Researcher: The target is the archaeal UPF0147 protein GACE_1992, or possibly one domain of it: MNEVLETLDRIIHDDSVPRNVRKTAGEIKEDLLAGGDISLKAASAISILEDLSADPNLPMHVRTMIWNLVSNLERLTVQ

The starting binder is a nanobody, numbered sequentially rather than by an antibody scheme: EVQLVESGGGLVQPGGSLRLSCAASGFHFRYFYMSWVRQAPGKGLEWVAVISTDSDEIDYVDSVKGRFTISRDNAKKSLYLQMNSLRAEDTAVYYCARILQLDLSVPPPENAVRGQGTLVTVSS

A model of the two together, with the target as the first chain:
């Protein structure tokens, strides 16, 4: 959880990251902090982030940030 | 697979109206900013309009302000462009394009995910 929140904060506050990606990261962070079914929320976030990471206009360093975030989120999907 | 399919183009007289539609599939439409871009014969791509994920940020190129209205319906995964008071210079192929941010100050990305376009011809 702490690694996920730290990575989300890096994305949210990085002006080199496209605005919709920063906005999406903020929504994911709020959703996770609200509690509930963390495994389900992480799985949903992974699906959304994979669509964003596949966009050909995404800068490579942002794609790498998203891949790291997805890797950390996968740990939260374990039952 | 990601698809964007434009429709609603046609031949109209100056002063006329058209409504363009774009059907999206294969991706989480609501998490992407969307745009209309156009290409006039022999010219490059130019912005027409951009819209944020929840429609709270909208912008237009100056030449269409007050005449065109962009909108989206996230439940139907659809993007729209209402074009009123059409002029000959609006003649172009219009494309629905997926974008990551709202910035009209730079040219439209050539490799943006977009459909095959719909032709609008404004001629008397």
């Amino acid at each position: 959880m702490n690694e996920v929140l730290e990575t989300l904060d890096r994305i949210i506050h990085d002006d080199s990251v496209p605005r919709n990606v920063r906005k999406t990261a903020g929504e994911i962070k709020e959703d996770l902090l609200a509690g509930g079914d963390i495994s389900l929320k992480a799985a949903s976030a992974i699906s959304i982030l994979e669509d964003l990471s596949a966009d050909p206009n995404l800068p490579m360093h942002v794609r790498t940030m998203i891949w790291n975030l997805v890797s950390n989120l996968e740990r939260l999907t374990v039952q | 697979e990601v698809q964007l399919v434009e429709s609603g183009g046609g031949l109209v007289q100056p002063g006329g109206s058209l409504r363009l539609s774009c059907a999206a599939s294969g991706f989480h439409f609501r998490y992407f900013y969307m745009s209309w871009v156009r290409q006039a014969p022999g010219k490059g791509l130019e912005w027409v309009a951009v819209i944020s994920t929840d429609s709270d940020e909208i912008d237009y190129v100056d030449s269409v302000k007050g005449r065109f209205t962009i909108s989206r319906d996230n439940a139907k995964k659809s993007l729209y462009l209402q074009m009123n008071s059409l002029r000959a210079e609006d003649t172009a192929v219009y494309y629905c394009a997926r974008i990551l941010q709202l910035d009209l100050s730079v040219p439209p990305p050539e490799n943006a995910v977009r459909g095959q376009g719909t032709l609008v011809t404004v001629s008397s």

What site does it cover?

Modeller: Two neighbouring stretches of helix and loop. One runs from target P18 to E27 and includes the basic R19 and K23. The other, S47 to L58, mixes hydrophobic I48, L52 and L58 with acidic D51 and D55. All structures and outcomes here come from a prediction model, not from measurement.

Researcher: Each step edits the best design so far, the reference. How would you characterise the impact of L to D at position 100 on the bound state?

Modeller: It is predicted to be greatly destabilised. Binder L100, in CDR3, lies against target P18, N20, D55, N57 and L58. With aspartate, the binder cannot be placed reliably. A negative charge probably suits neither the hydrophobic neighbours nor target D55.

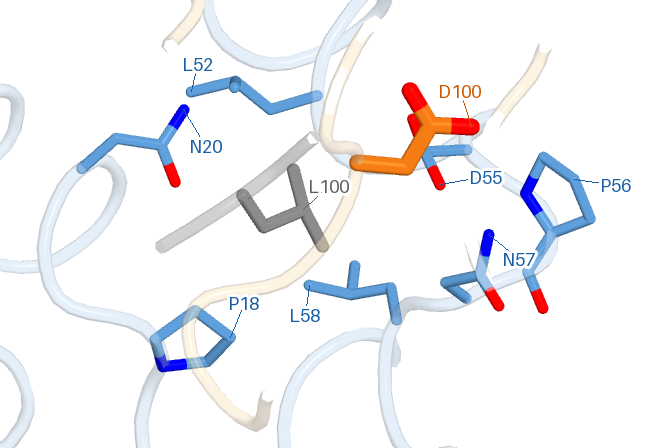
L to D at position 100, overlaid on the reference pose near target P18, D55 and L58, with the old side chain gray, the new orange and target residues blue. These views use one predicted model apiece and draw its polar contacts as dashes; the discussion ignores those that don't recur across predictions.

Researcher: Can you tell me whether Y to D at position 31 improves or worsens binding?

Modeller: It worsens predicted binding sharply. In CDR1, Y31 rests on target T24 and I48, and its backbone hydrogen bonds to N20. The variant has no dependable pose, perhaps because aspartate removes the ring and brings like charge near target E27.

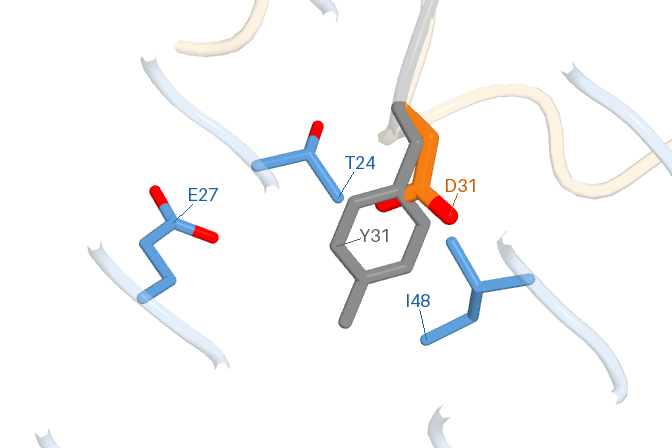
Y to D at position 31, overlaid on the reference pose beside target T24, E27 and I48.

Researcher: Tell me what F to H at position 32 does to affinity.

Modeller: It lowers modelled affinity a great deal. F32, also in CDR1, covers target D51 and L52, while histidine leaves the pose uncertain. A smaller, polar ring may be a poor partner for that leucine.

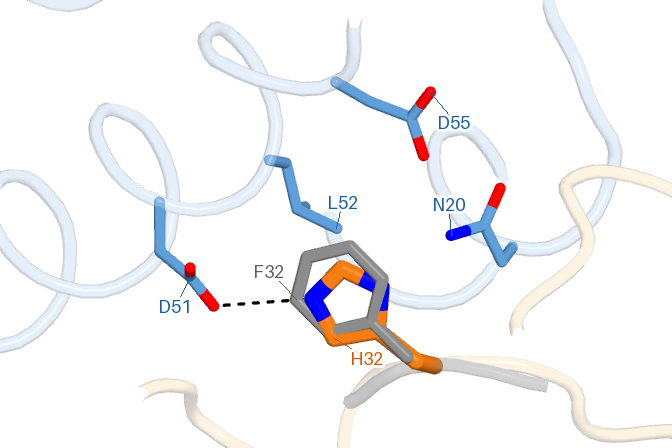
F to H at position 32, near target D51 and L52.

Researcher: Say whether L to T at position 100 raises binding.

Modeller: It doesn't; predicted binding falls. Of leucine's target partners, threonine keeps only D55, and the backbone hydrogen bond with N20 goes too. Binder Q101 also loses target P18 and R19. Threonine seems too short and polar for this patch.

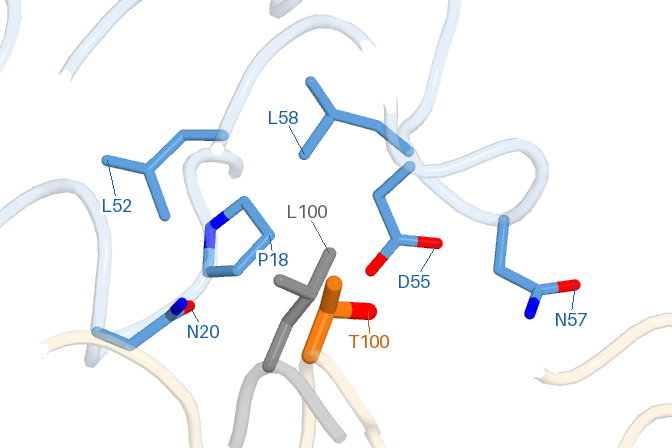
L to T at position 100, among target P18, N20, D55 and L58.

Researcher: I'm thinking about Y to D at position 33. Worth it?

Modeller: Probably, yes. A gain in binding is predicted, and this becomes the reference. The CDR1 tyrosine leans on target R19 and N20, whereas aspartate forms a salt bridge with R19, as binder D56 now does too. Charge pairing plausibly outweighs the losses, which include binder L100's contacts with target N20.

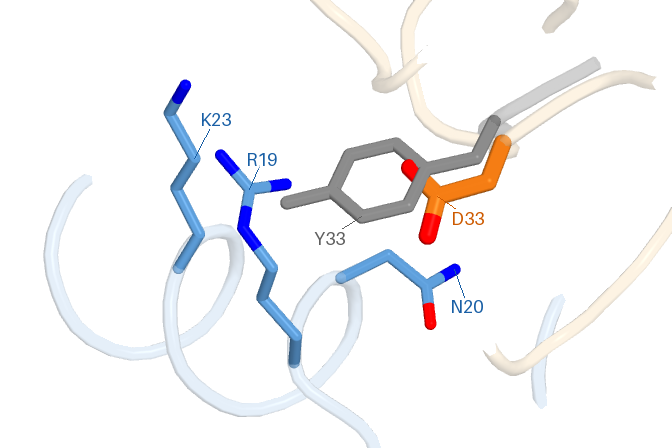
Y to D at position 33, near target R19, N20 and K23.

Researcher: How does D to E at position 56 affect the bound state?

Modeller: It is destabilised in the prediction, so aspartate stays. Binder D56, in CDR2, pairs with target R19. Glutamate has the same charge on a longer side chain, yet finds no lasting partner.

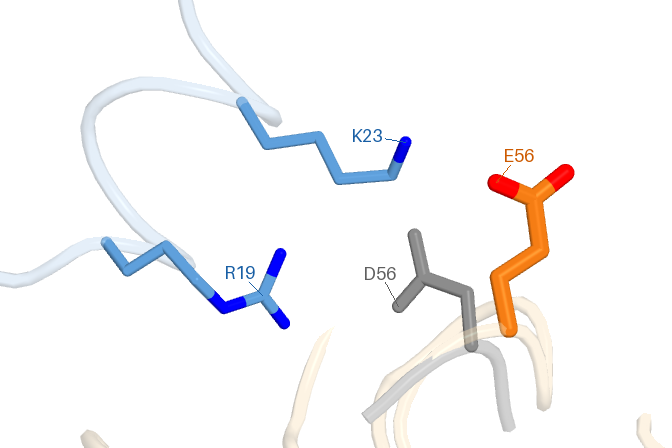
D to E at position 56, near target R19 and K23.

Researcher: Does P to I at position 108 improve or worsen binding?

Modeller: It improves computed binding, and I108 joins D33 in the reference. Neither residue at this CDR3 position touches the target consistently, so the contacts don't explain the gain.

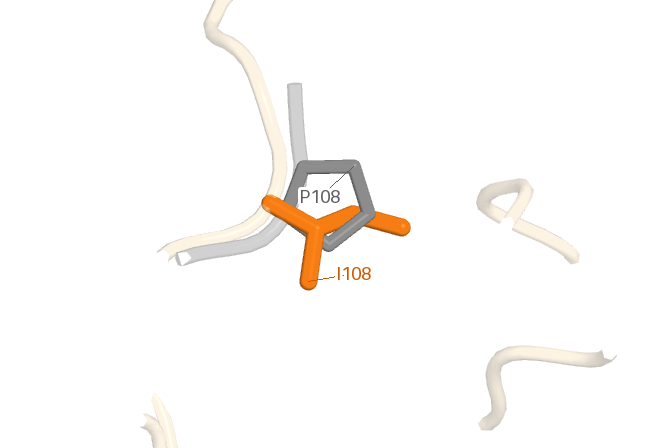
P to I at position 108, with no target residue close enough to draw.

Researcher: What does H to R at position 28 do to affinity?

Modeller: It lowers predicted affinity steeply. H28, in CDR1, sits against target S47, I48 and D51, hydrogen bonding to S47 and D51. Arginine keeps the S47 bond but loses the side-chain bond to D51, with no salt bridge in its place. Binder F32 also slips off D51. The compact ring apparently fits where a long cation doesn't.

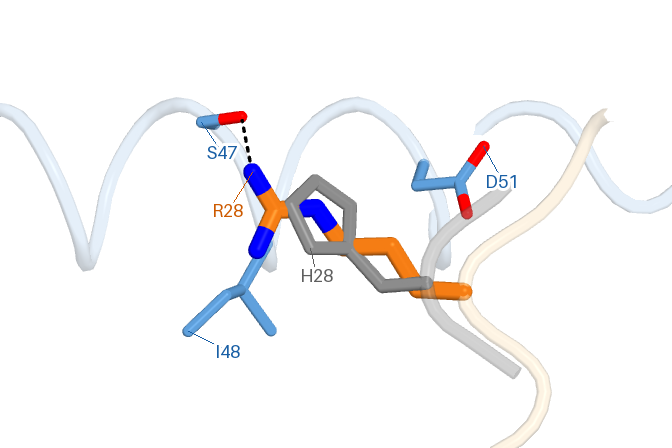
H to R at position 28, beside target S47, I48 and D51.

Researcher: Say whether Y to L at position 31 raises binding.

Modeller: It doesn't; a large drop is predicted. Leucine retains target I48 and the backbone bond to N20 but misses T24, and binder H28, D56 and N111 each lose a polar contact. Hydrophobicity alone seems insufficient without tyrosine's reach.

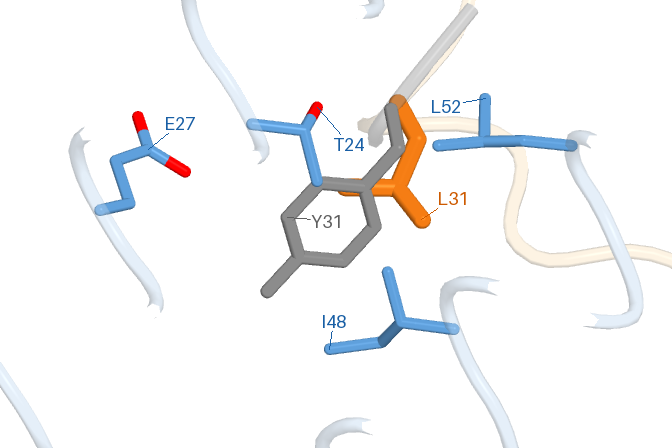
Y to L at position 31, near target T24, I48 and L52.

Researcher: Is S to N at position 52 worth making?

Modeller: Probably not; binding is predicted to fall a long way. Binder S52, in CDR2, just grazes target R19, and asparagine holds no contact. Binder D56 loses its bridge to R19, while binder D54 ends up near the like-charged target E27. The larger residue may displace this acidic loop.

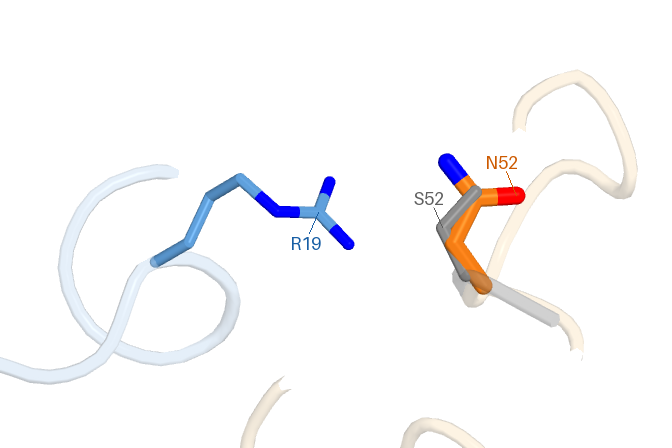
S to N at position 52, beside target R19.

Researcher: How would you characterise the impact of F to P at position 32?

Modeller: The modelled bound state is severely destabilised. The ring against target D51 and L52 is gone, and no trustworthy pose emerges. Proline may also distort the CDR1 backbone, though the histidine result suggests that phenylalanine itself matters.

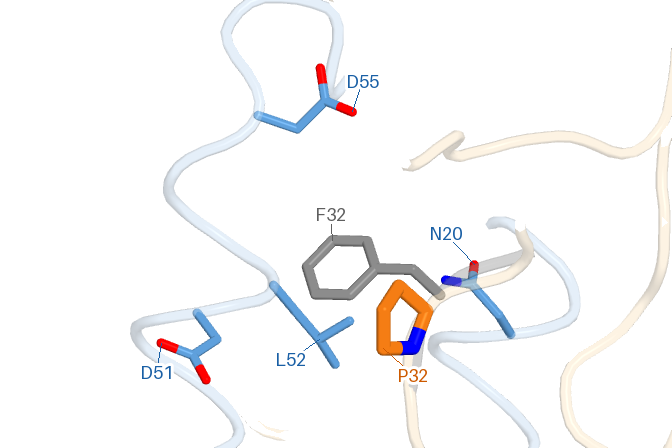
F to P at position 32, near target D51, L52 and D55.

Researcher: Can you tell me whether F to K at position 27 improves or worsens binding?

Modeller: Neither; the prediction looks neutral, and the reference stands. This CDR1 position is peripheral: phenylalanine brushes target D51, and lysine brushes S47. Binder R98 gains a salt bridge to target D51 as H28 loses its backbone bond there, possibly an even trade.

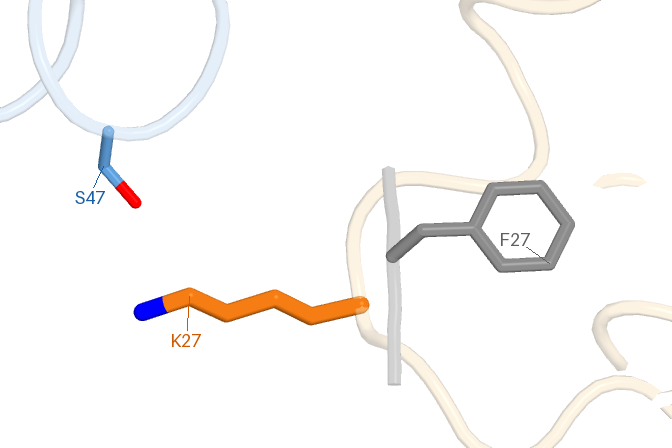
F to K at position 27 near target S47, with the old binder overlaid on the new pose.

Researcher: Tell me what Y to K at position 31 does to affinity.

Modeller: It lowers expected affinity. Lysine keeps target N20 and I48 and forms a salt bridge with E27, but binder R30 loses its own bridge to E27. Contact with target T24 disappears, as with leucine. Despite some gains elsewhere, exchanging bridges apparently doesn't repay the loss of the ring.

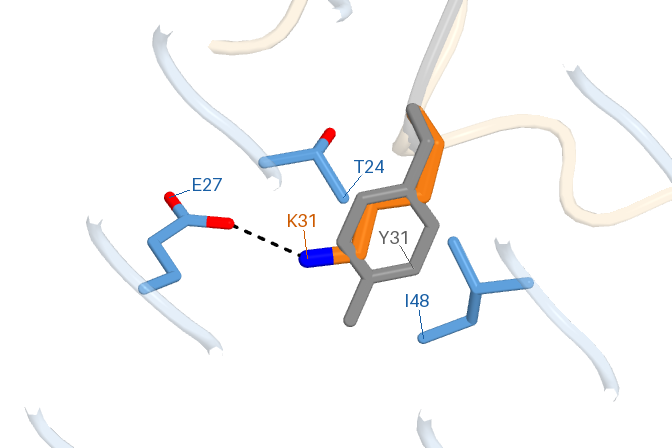
Y to K at position 31, near target T24, E27 and I48.

Researcher: Does S to Y at position 52 raise binding?

Modeller: No, predicted binding is much weaker. Tyrosine makes fuller contact with target R19 than serine does, but binder N111 loses its hydrogen bond to target N57. Together with the asparagine result, this suggests that the position needs a small side chain.

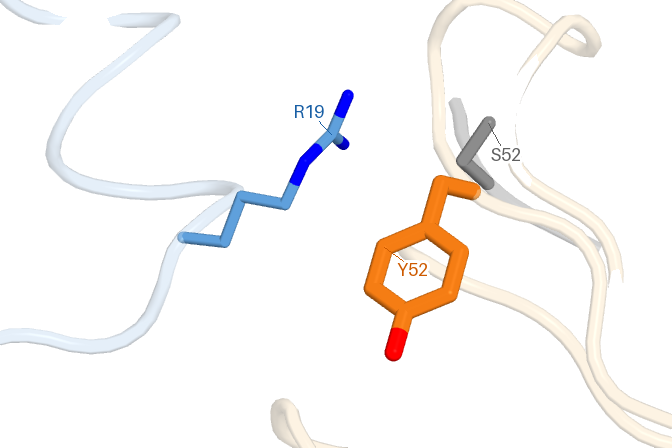
S to Y at position 52, beside target R19.

Researcher: What about L to F at position 100? Worth it?

Modeller: Probably, yes. Binding is predicted to rise, and F100 enters the reference. Phenylalanine keeps leucine's contacts with target P18, D55, N57 and L58 and extends to N20, V21 and L52. The broad ring likely fills the space between the two stretches better. Binder D33 and N111 also gain contacts, though H28 loses its hydrogen bond to target S47.

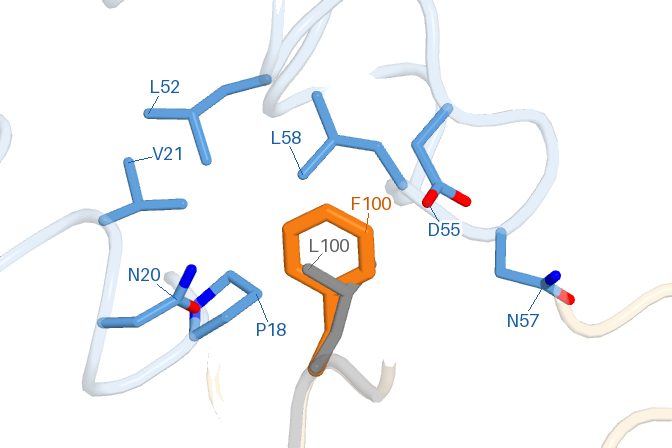
L to F at position 100, among target P18, V21, L52 and L58.

Researcher: What is the impact of F to I at position 100 on the bound state?

Modeller: It is predicted to be destabilised. Isoleucine still meets target P18, D55 and L58, but gives up N20, V21, L52 and N57. It is hydrophobic, yet seemingly lacks the ring's span.

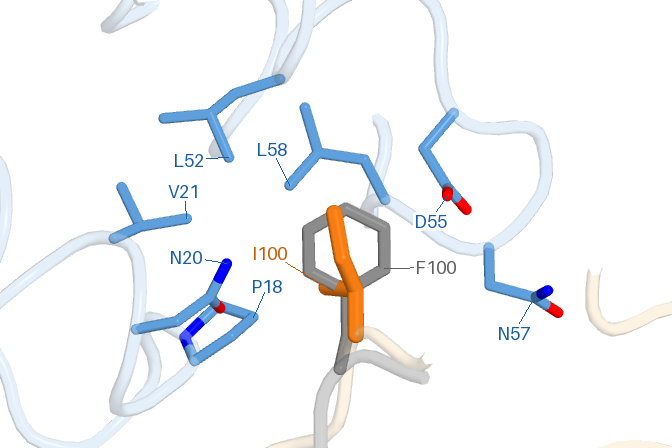
F to I at position 100, among target P18, V21, L52 and L58.

Researcher: Does D to N at position 56 improve or worsen binding?

Modeller: Neither; computed binding is about the same, and D56 stays. In this reference it bridges target R19 and K23, while asparagine has no persistent contact. Those bridges therefore look dispensable, and losing one cannot alone explain the earlier glutamate result.

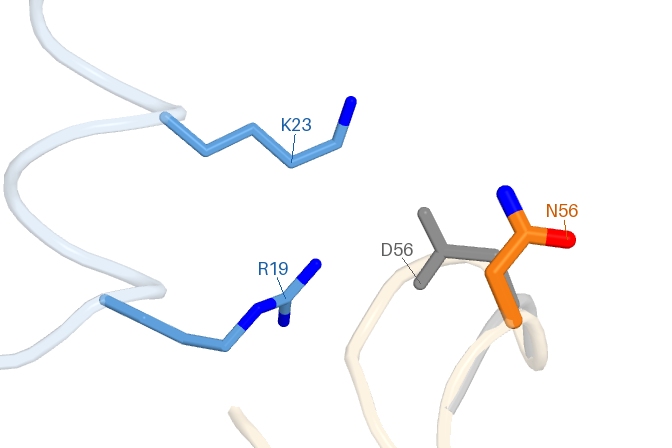
D to N at position 56, near target R19 and K23.

Researcher: Tell me what F to V at position 100 does to affinity.

Modeller: It lowers modelled affinity. Valine touches target P18, D55, N57 and L58 but, like isoleucine, falls short of N20, V21 and L52. New polar contacts from binder H28, D33 and Q101 apparently don't make up for the lost packing.

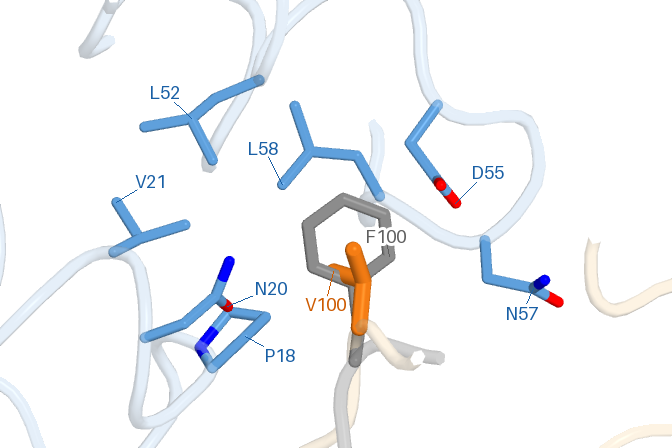
F to V at position 100, among target P18, N20, V21 and L52.

Researcher: Say whether H to K at position 28 raises binding.

Modeller: It doesn't; binding is predicted to drop. Lysine stays against target S47 and I48 and keeps the backbone bond to D51, but loses histidine's packing and side-chain hydrogen bond there. Arginine loses that bond too, so it probably matters more than positive charge.

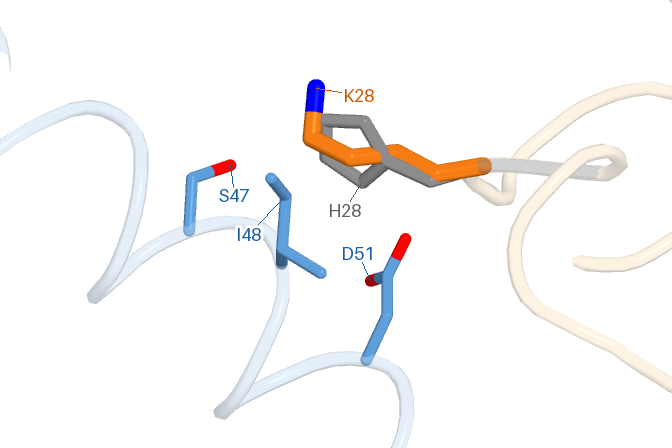
H to K at position 28, beside target S47, I48 and D51.

Researcher: Which design is best overall?

Modeller: The one combining Y to D at position 33, P to I at position 108 and L to F at position 100. Its predicted binding is far better than the start's, with a confidently modelled interface. Its sequence is: EVQLVESGGGLVQPGGSLRLSCAASGFHFRYFDMSWVRQAPGKGLEWVAVISTDSDEIDYVDSVKGRFTISRDNAKKSLYLQMNSLRAEDTAVYYCARIFQLDLSVPIPENAVRGQGTLVTVSS

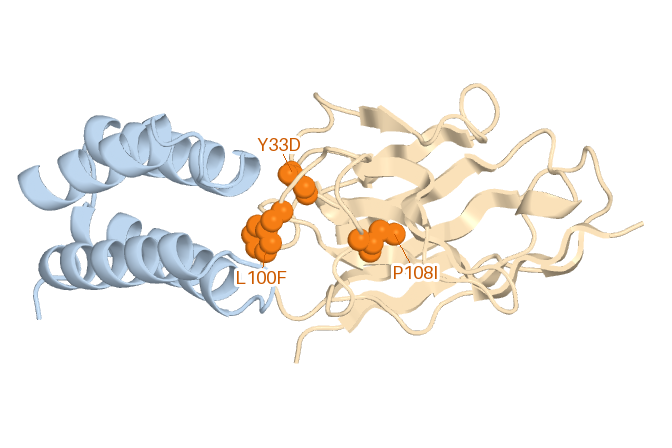
The final complex, with the target pale blue, the binder pale orange and the side chains that differ from the start as orange spheres.

Researcher: So what does this target want from a binder?

Modeller: The predictions favor rings at the core of the interface. Binder F100 spans target P18, V21, L52 and L58, binder F32 covers target D51 and L52, and binder Y31 reaches target T24 and I48. Binder H28 adds a compact hydrogen-bonding partner for target D51.

They also favor acidic residues facing target R19 and K23. Binder D54 and E57 form salt bridges there, though no step tests them, and D56 tolerates asparagine. Aspartate is preferred to tyrosine at binder position 33, although its bridge comes and goes, and in the final design it rests against target N20. Binder R30, R98 and N111, also untested, pair with target E27, D55 and N57 respectively. Isoleucine at binder position 108 helps without steady contact.

On the binder, the predictions argue against smaller or polar residues at 100, replacing the aromatics at 31 and 32, long cations at 28, glutamate at 56 and added bulk at 52.